# Designing an antibody Fv against a DUF4258 domain-containing protein

The target is a DUF4258 domain-containing protein from Planctomycetota: MPWYEFVWNDEIVNHLAEHGVTQDEFEDVLTNGDPDMAAQSRSSDRLIQFGETAEGRRLACVYEMIDDITVLPTTAYDID

The starting Fv, with heavy (H:) and light (L:) chains each numbered sequentially: VH: EVQLQQSGAELVKPGASVKLSCTASGFTSTLKSIHWVKQRPEKGLEWIGRIYLKNGRTKYDPKFQDKATITADTSSNTAYLQLSSLTSEDTAVYYCAGDRDGYLEYWGQGTTLTVSS VL: DIQMTQSPASLSASVGETVTITCRASGNIYGTLAWYQQKQGKSPQLLVYNANKLADGVPSRFSGSGSGTQYSLKINSLQPEDFGSYYCQHYLTAPFTFGGGTKLEIK

In silico complex, binder last:
Amino acid sequence: MPWYEFVWNDEIVNHLAEHGVTQDEFEDVLTNGDPDMAAQSRSSDRLIQFGETAEGRRLACVYEMIDDITVLPTTAYDID
Amino acid sequence: EVQLQQSGAELVKPGASVKLSCTASGFTSTLKSIHWVKQRPEKGLEWIGRIYLKNGRTKYDPKFQDKATITADTSSNTAYLQLSSLTSEDTAVYYCAGDRDGYLEYWGQGTTLTVSS
Amino acid sequence: DIQMTQSPASLSASVGETVTITCRASGNIYGTLAWYQQKQGKSPQLLVYNANKLADGVPSRFSGSGSGTQYSLKINSLQPEDFGSYYCQHYLTAPFTFGGGTKLEIK
């Protein structure tokens, strides 16, 4: 289970809320996920962790690693 | 809330080492880290480093990497700052401070360290 | 490592005036910015966290703003108890550096 520190500001929180995704849901997907299974963008520092919430909601959580433990969330969306 | 109580003033000779303490009390289960901050009158506040209370991991400003060692005893809710090879440049007030979310919400009263021959 | 440039270094103002203190980060800190007040002979105290959130018990005449690399603390209608030193700090990644400070003095 990875040790993460999350950066949350109003812009990020409001953006996730536009997709109906809470901070807790985002953090759960990343902390319960396998970091080795995160997809990496070839054109950016963004990573994508796929996961499922306790309620069965399937999410793609998009983030950057600023350092070895610091996560900058960027967006999240449901996956069908 | 959380209260941070620091150890008393220290007067030490150049070349010696000193270990300062910071004990947390109150609703301490929410504390994530203890940070140490140096203040000389002319230089303002300087961040030295922090220790994560959950796992004992530390981070330091590179300027203090060879000067400072931060430890903690979670059973006593106490963090320590050890300063080695003391010089007159180490004379300062040292604060401990606690965070939950990165910003320093709780501050100790400060410990004055004087390094003098 | 991110450096914080705080200005002005000192400021004189009268009770009732409005003042603004600024901090510039050498890189984007994504709103991970706090402001602290330190009165003479006392420990610092948190005023603002996450750039614009007031800490508990802080009067509403204080406000923080900014994003990216530029941040400000505004104090409306200065009171006698507001004189002292002010510091910004980022907490994005270590080292969590402070600004150089602003000494707010009575005119």

Every structure and outcome described here is computed rather than measured.

## 1. L:A55E

L:A55, in CDR-L2, has no lasting contact with the target. What happens if it becomes an acidic glutamate?

The substitution is predicted to be tolerated, and the starting design remains the running best. The glutamate finds no partner either. Elsewhere, H:Y52 gains a hydrogen bond to target E5, with no evident benefit.

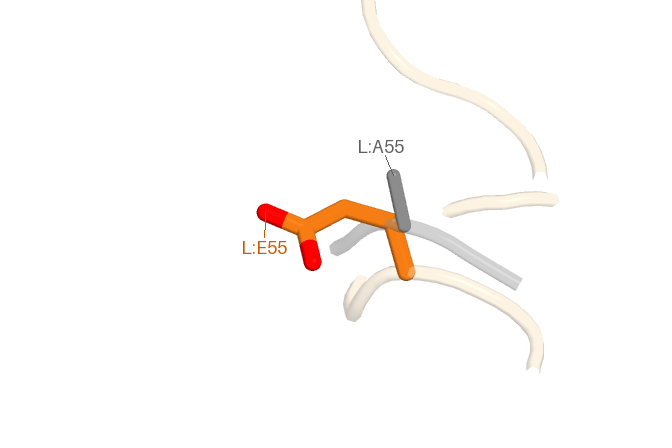
L:A55E has no target residue near enough to draw; in the close-ups, the old side chain is gray, the new one orange and target residues blue. In every panel, a dashed line is a polar contact in that particular model; some don't hold up in repeat predictions, and the text doesn't count them.

## 2. L:N52G

L:N52, also in CDR-L2, only grazes target D10. How does the design fare without this side chain?

The candidate ranks far lower, and the calculation cannot place it reliably on the target. So faint a contact does not explain the drop, though glycine may loosen the loop.

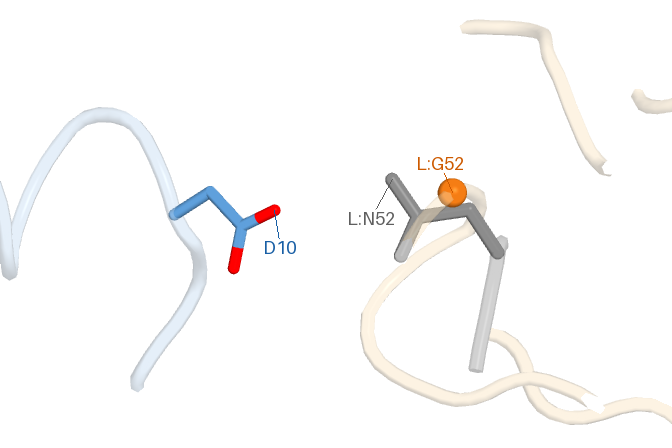
L:N52G beside target D10.

## 3. H:N55Y

H:N55, in CDR-H2, brushes target W3. What does an aromatic tyrosine do here?

It is strongly disfavored by the calculation, which finds no convincing arrangement of the complex. Aromatic rings often pair well, and the contacts offer no explanation for this result.

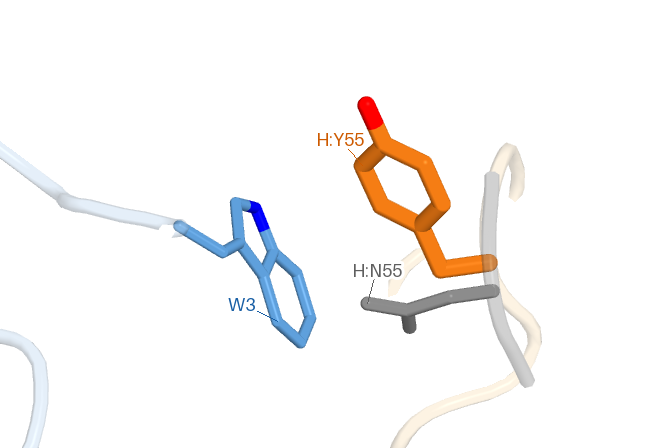
H:N55Y beside target W3.

## 4. H:K32R

H:K32, in CDR-H1, lies against target E5 and forms a salt bridge with it. Is arginine interchangeable with lysine here?

The swap is predicted to be highly damaging, leaving the binding mode uncertain. Both residues are positive, so shape probably matters: arginine's broad, flat tip may not fit where lysine's small amine does.

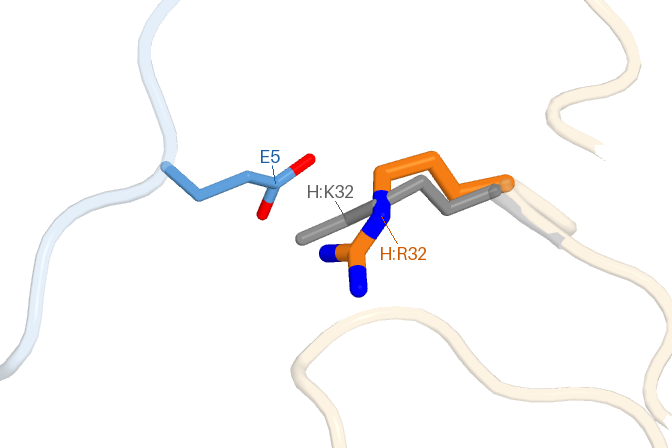
H:K32R overlaid on the earlier design's pose, with target E5.

## 5. H:E105R

H:E105, in CDR-H3, makes no persistent contact with the target. What follows from reversing its charge, given how acidic the target is?

The candidate ranks far worse, with no dependable model of the complex. Target contacts cannot account for this, but the glutamate might help hold CDR-H3 in shape.

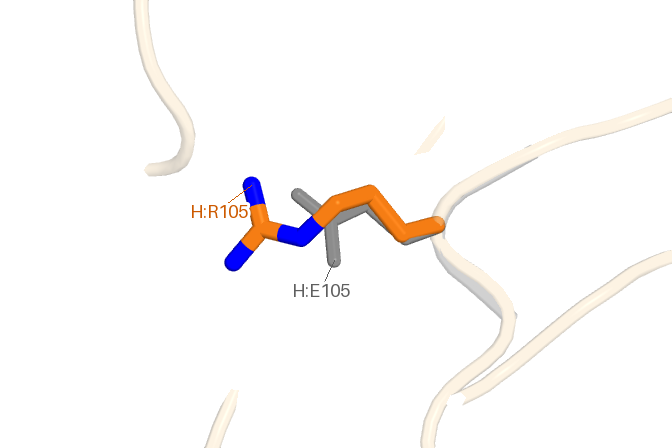
H:E105R overlaid on the earlier design's pose, with no target residue near enough to draw.

## 6. L:Y30R

L:Y30, in CDR-L1, rests on target I66 and L72 and has a backbone hydrogen bond with target N9. How does arginine compare?

It is predicted to weaken binding greatly, and the antibody has no well-defined position on the target. Isoleucine and leucine form a nonpolar patch, which probably suits a ring better than a charged group.

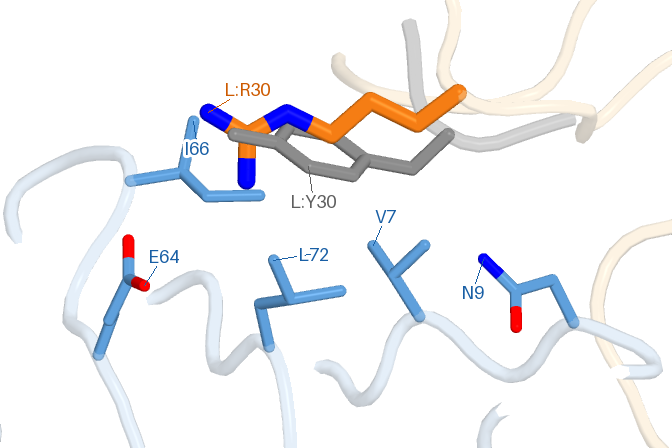
L:Y30R with target V7, N9, E64, I66 and L72.

## 7. L:T32Q

L:T32, in CDR-L1, makes only glancing contact with target V7. What does the longer glutamine do?

This candidate ranks higher and becomes the running best. L:Q32 lies against V7 and hydrogen-bonds to the backbone of target W8, so the likely gain is a polar side chain long enough to reach the main chain. The bond from H:Y52 to target E5 also appears, but it brought no benefit in candidate 1.

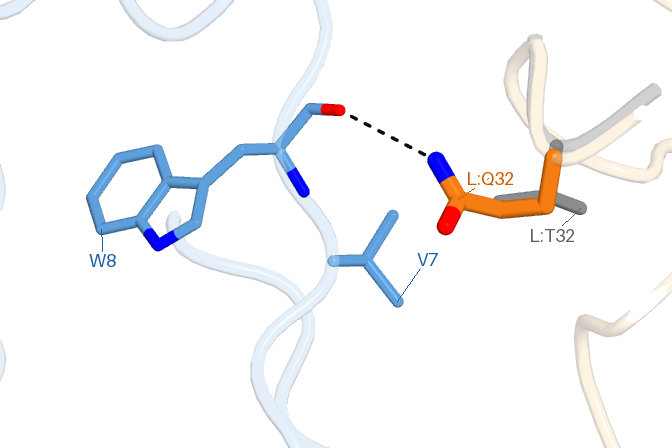
L:T32Q with target V7 and W8.

## 8. L:Y30K

With L:Q32 in place, L:Y30 still covers target I66 and L72 and bonds with target N9. How does lysine, slimmer than arginine, fare?

It ranks far below the running best and yields no trustworthy complex. The shared result suggests that a flexible, positive side chain is a poor match for this nonpolar patch.

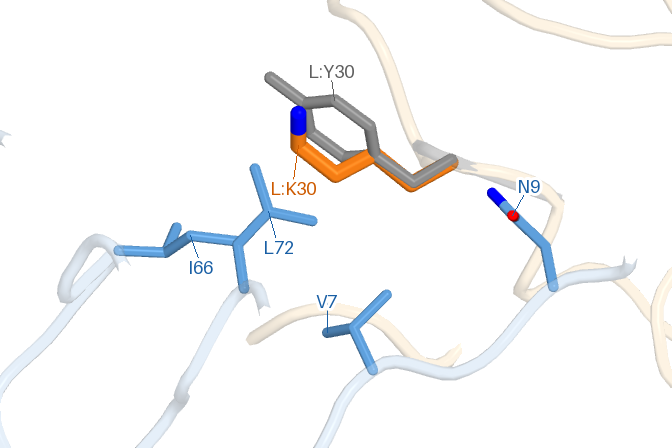
L:Y30K overlaid on the earlier design's pose, with target V7, N9, I66 and L72.

## 9. H:N55Y

H:N55 still just skims target W3. What does tyrosine do here in a design that carries L:Q32?

This time it is predicted to be tolerated, ranking about level with the running best, which is kept. H:Y55 settles against W3, while H:Y52 loses its hydrogen bond to target E5. The contacts do not explain the contrast with candidate 3, but a substitution's outcome can evidently depend on the rest of the design.

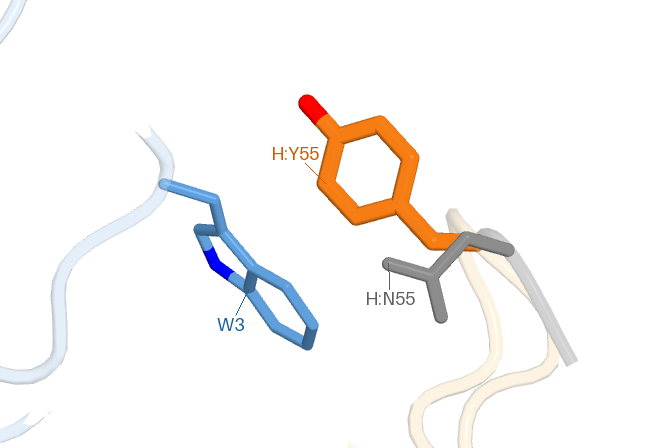
H:N55Y next to target W3.

## 10. L:Y30F

L:Y30 meets target I66 and L72 and has its backbone bond with target N9. What if it loses only its hydroxyl?

The ranking is essentially unchanged, and the running best keeps tyrosine. L:F30 preserves all of these contacts. Set beside arginine and lysine, this suggests that the ring matters and the hydroxyl is dispensable.

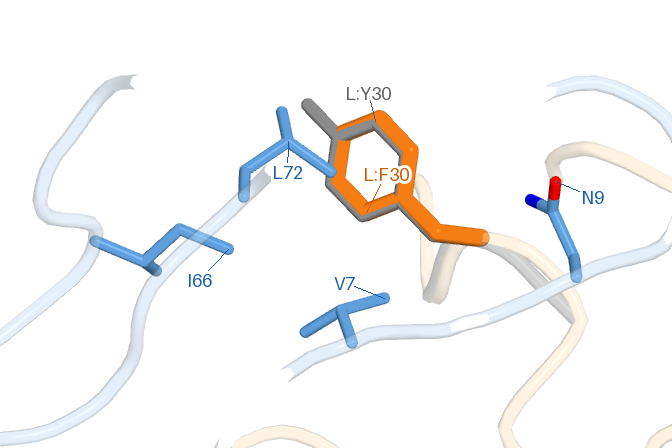
L:Y30F with target V7, N9, I66 and L72.

## 11. L:T93D

L:T93, in CDR-L3, sits against target D67 and T70. What is the effect of aspartate, similar in size but charged?

The calculation heavily disfavors it and settles on no reliable binding mode. Repulsion is a plausible cause, since the new carboxylate would face D67, with target D68 next along the chain.

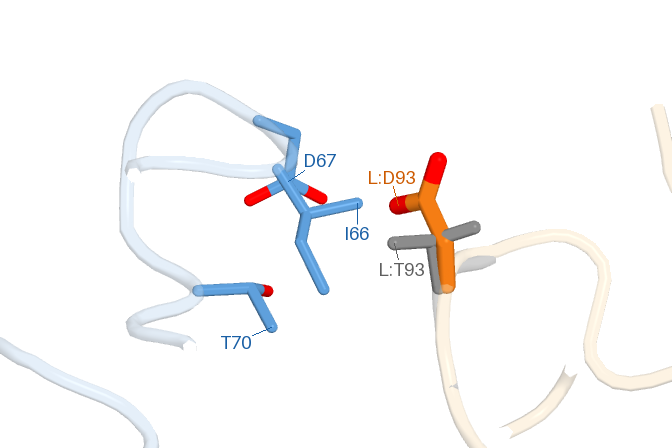
L:T93D overlaid on the earlier design's pose, with target I66, D67 and T70.

## 12. H:Y52W

H:Y52, in CDR-H2, contacts target W3, E5 and I69 and hydrogen-bonds to E5. How does the larger tryptophan compare?

It is predicted to strengthen binding greatly and joins L:Q32 in the new running best. H:W52 keeps the same partners and a hydrogen bond to E5, while H:R50 gains a salt bridge with E5. The broader ring probably fills the site better, and may help position E5 for the arginine.

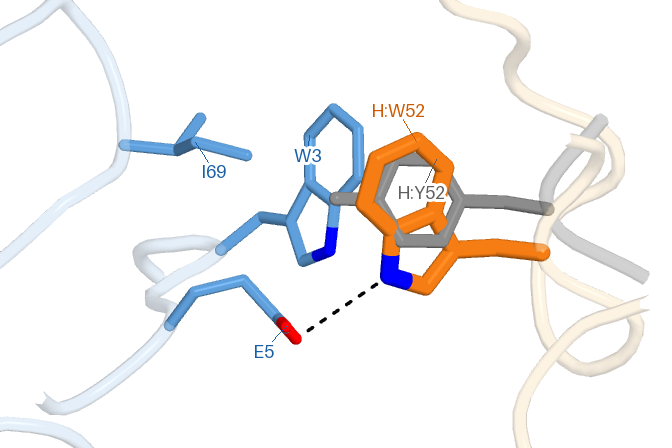
H:Y52W with target W3, E5 and I69.

## 13. H:W52K

H:W52 now lies against target W3, E5 and I69 and donates a hydrogen bond to E5. What about lysine, whose charge complements that glutamate?

The candidate ranks far lower, and its placement on the target is uncertain. Charge apparently cannot replace a ring against W3 and I69, especially when H:K32 and H:R50 already pair with E5.

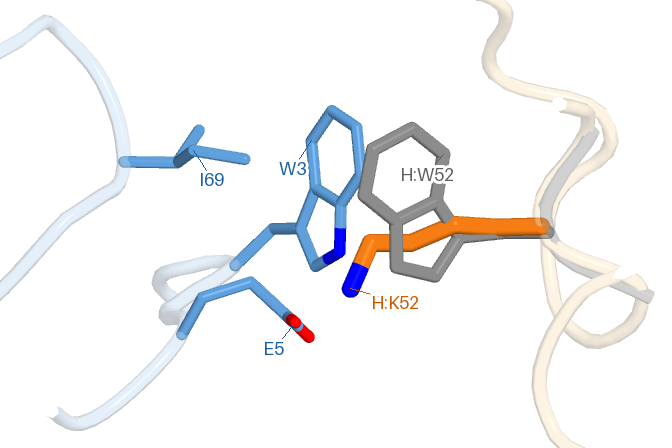
H:W52K overlaid on the earlier design's pose, with target W3, E5 and I69.

## 14. H:W52F

H:W52 offers target W3, E5 and I69 a ring, and E5 a hydrogen bond as well. How does phenylalanine fare in its place?

It ranks worse, though the drop is smaller than with lysine. H:F52 touches the same residues but cannot make the hydrogen bond. Tyrosine made that bond and still trailed tryptophan, so ring size probably matters alongside any contribution from the donor.

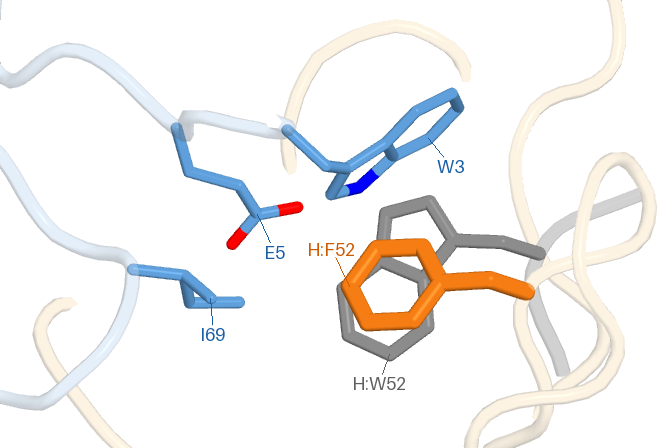
H:W52F with target W3, E5 and I69.

## 15. H:G102K

H:G102, in CDR-H3, has no side chain and no sustained contact with the target. What happens when it becomes lysine?

The substitution is predicted to be advantageous and is carried into the running best. H:K102 lies along target E5 and hydrogen-bonds to the backbone of target F6. Like L:Q32, it seems to help by reaching exposed main chain. The acidic surroundings may suit its charge, although no new salt bridge appears.

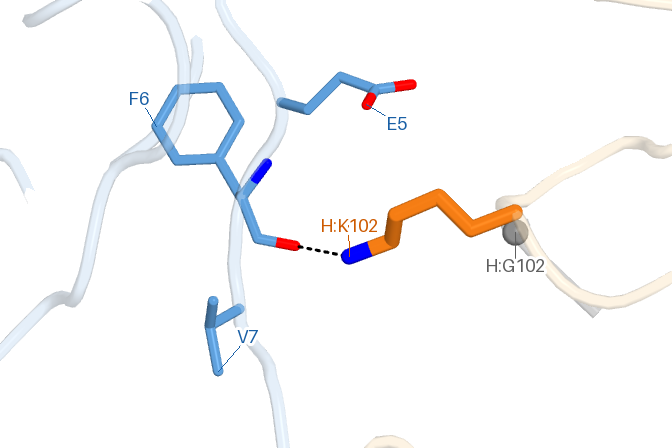
H:G102K with target E5, F6 and V7.

## 16. L:L92G

L:L92, in CDR-L3, presses against target I66. What does removing its side chain do?

The candidate ranks far worse. L:G92 only skims target I66 and T70, and L:T93 loses its contact with T70, although L:Y30 picks up contact with I66. Glycine probably leaves a hydrophobic gap and makes the loop more mobile.

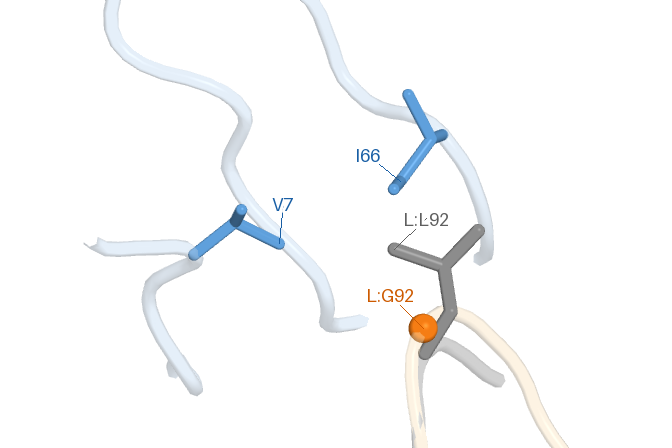
L:L92G with target V7 and I66.

## The overall best design

Candidate 15, carrying L:T32Q/H:Y52W/H:G102K, ranks far higher than the starting design, and its interface is predicted with confidence.

Its sequence is: VH: EVQLQQSGAELVKPGASVKLSCTASGFTSTLKSIHWVKQRPEKGLEWIGRIWLKNGRTKYDPKFQDKATITADTSSNTAYLQLSSLTSEDTAVYYCAGDRDKYLEYWGQGTTLTVSS VL: DIQMTQSPASLSASVGETVTITCRASGNIYGQLAWYQQKQGKSPQLLVYNANKLADGVPSRFSGSGSGTQYSLKINSLQPEDFGSYYCQHYLTAPFTFGGGTKLEIK

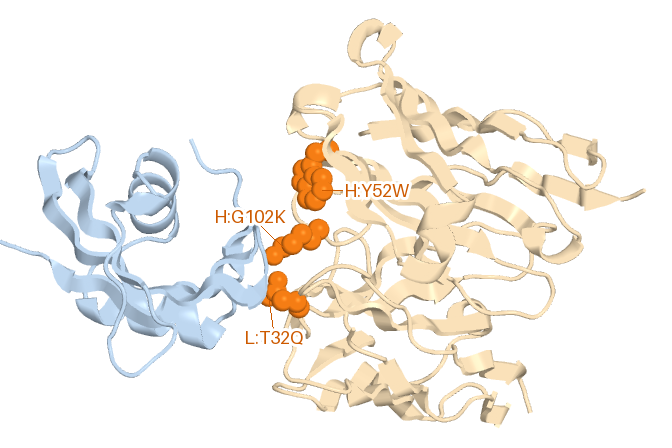
The whole final complex, with the target pale blue, the binder pale orange and the side chains that differ from the start as orange spheres.

## What the predictions favor against this target

Target E5 anchors the heavy-chain side of the modelled interface, forming salt bridges with H:K32 and H:R50. The predictions favor lysine over arginine at H:32, and at H:52 a large ring with a hydrogen-bond donor, best supplied by tryptophan, which also covers target W3 and I69. H:K54 and H:R57 add contact with W3. Further salt bridges join H:K59 to target D68 and L:K53 to target D10, though substitutions at these binder positions are untested.

The target's backbone at F6 and W8 offers hydrogen bonds to long polar side chains, favoring lysine at H:102 and glutamine at L:32. Its nonpolar patch at I66 and L72 favors tyrosine or phenylalanine at L:30 and leucine's bulk at L:92, while neutral threonine at L:93 suits the neighborhood of target D67 and T70.

The predictions argue against replacing the rings at L:30 or H:52 with positive residues, placing an acid at L:93, or cutting L:52 or L:92 back to glycine. They also disfavor arginine at H:105: even against an acidic target, added positive charge is favored here only where the side chain finds a specific partner without displacing a useful ring.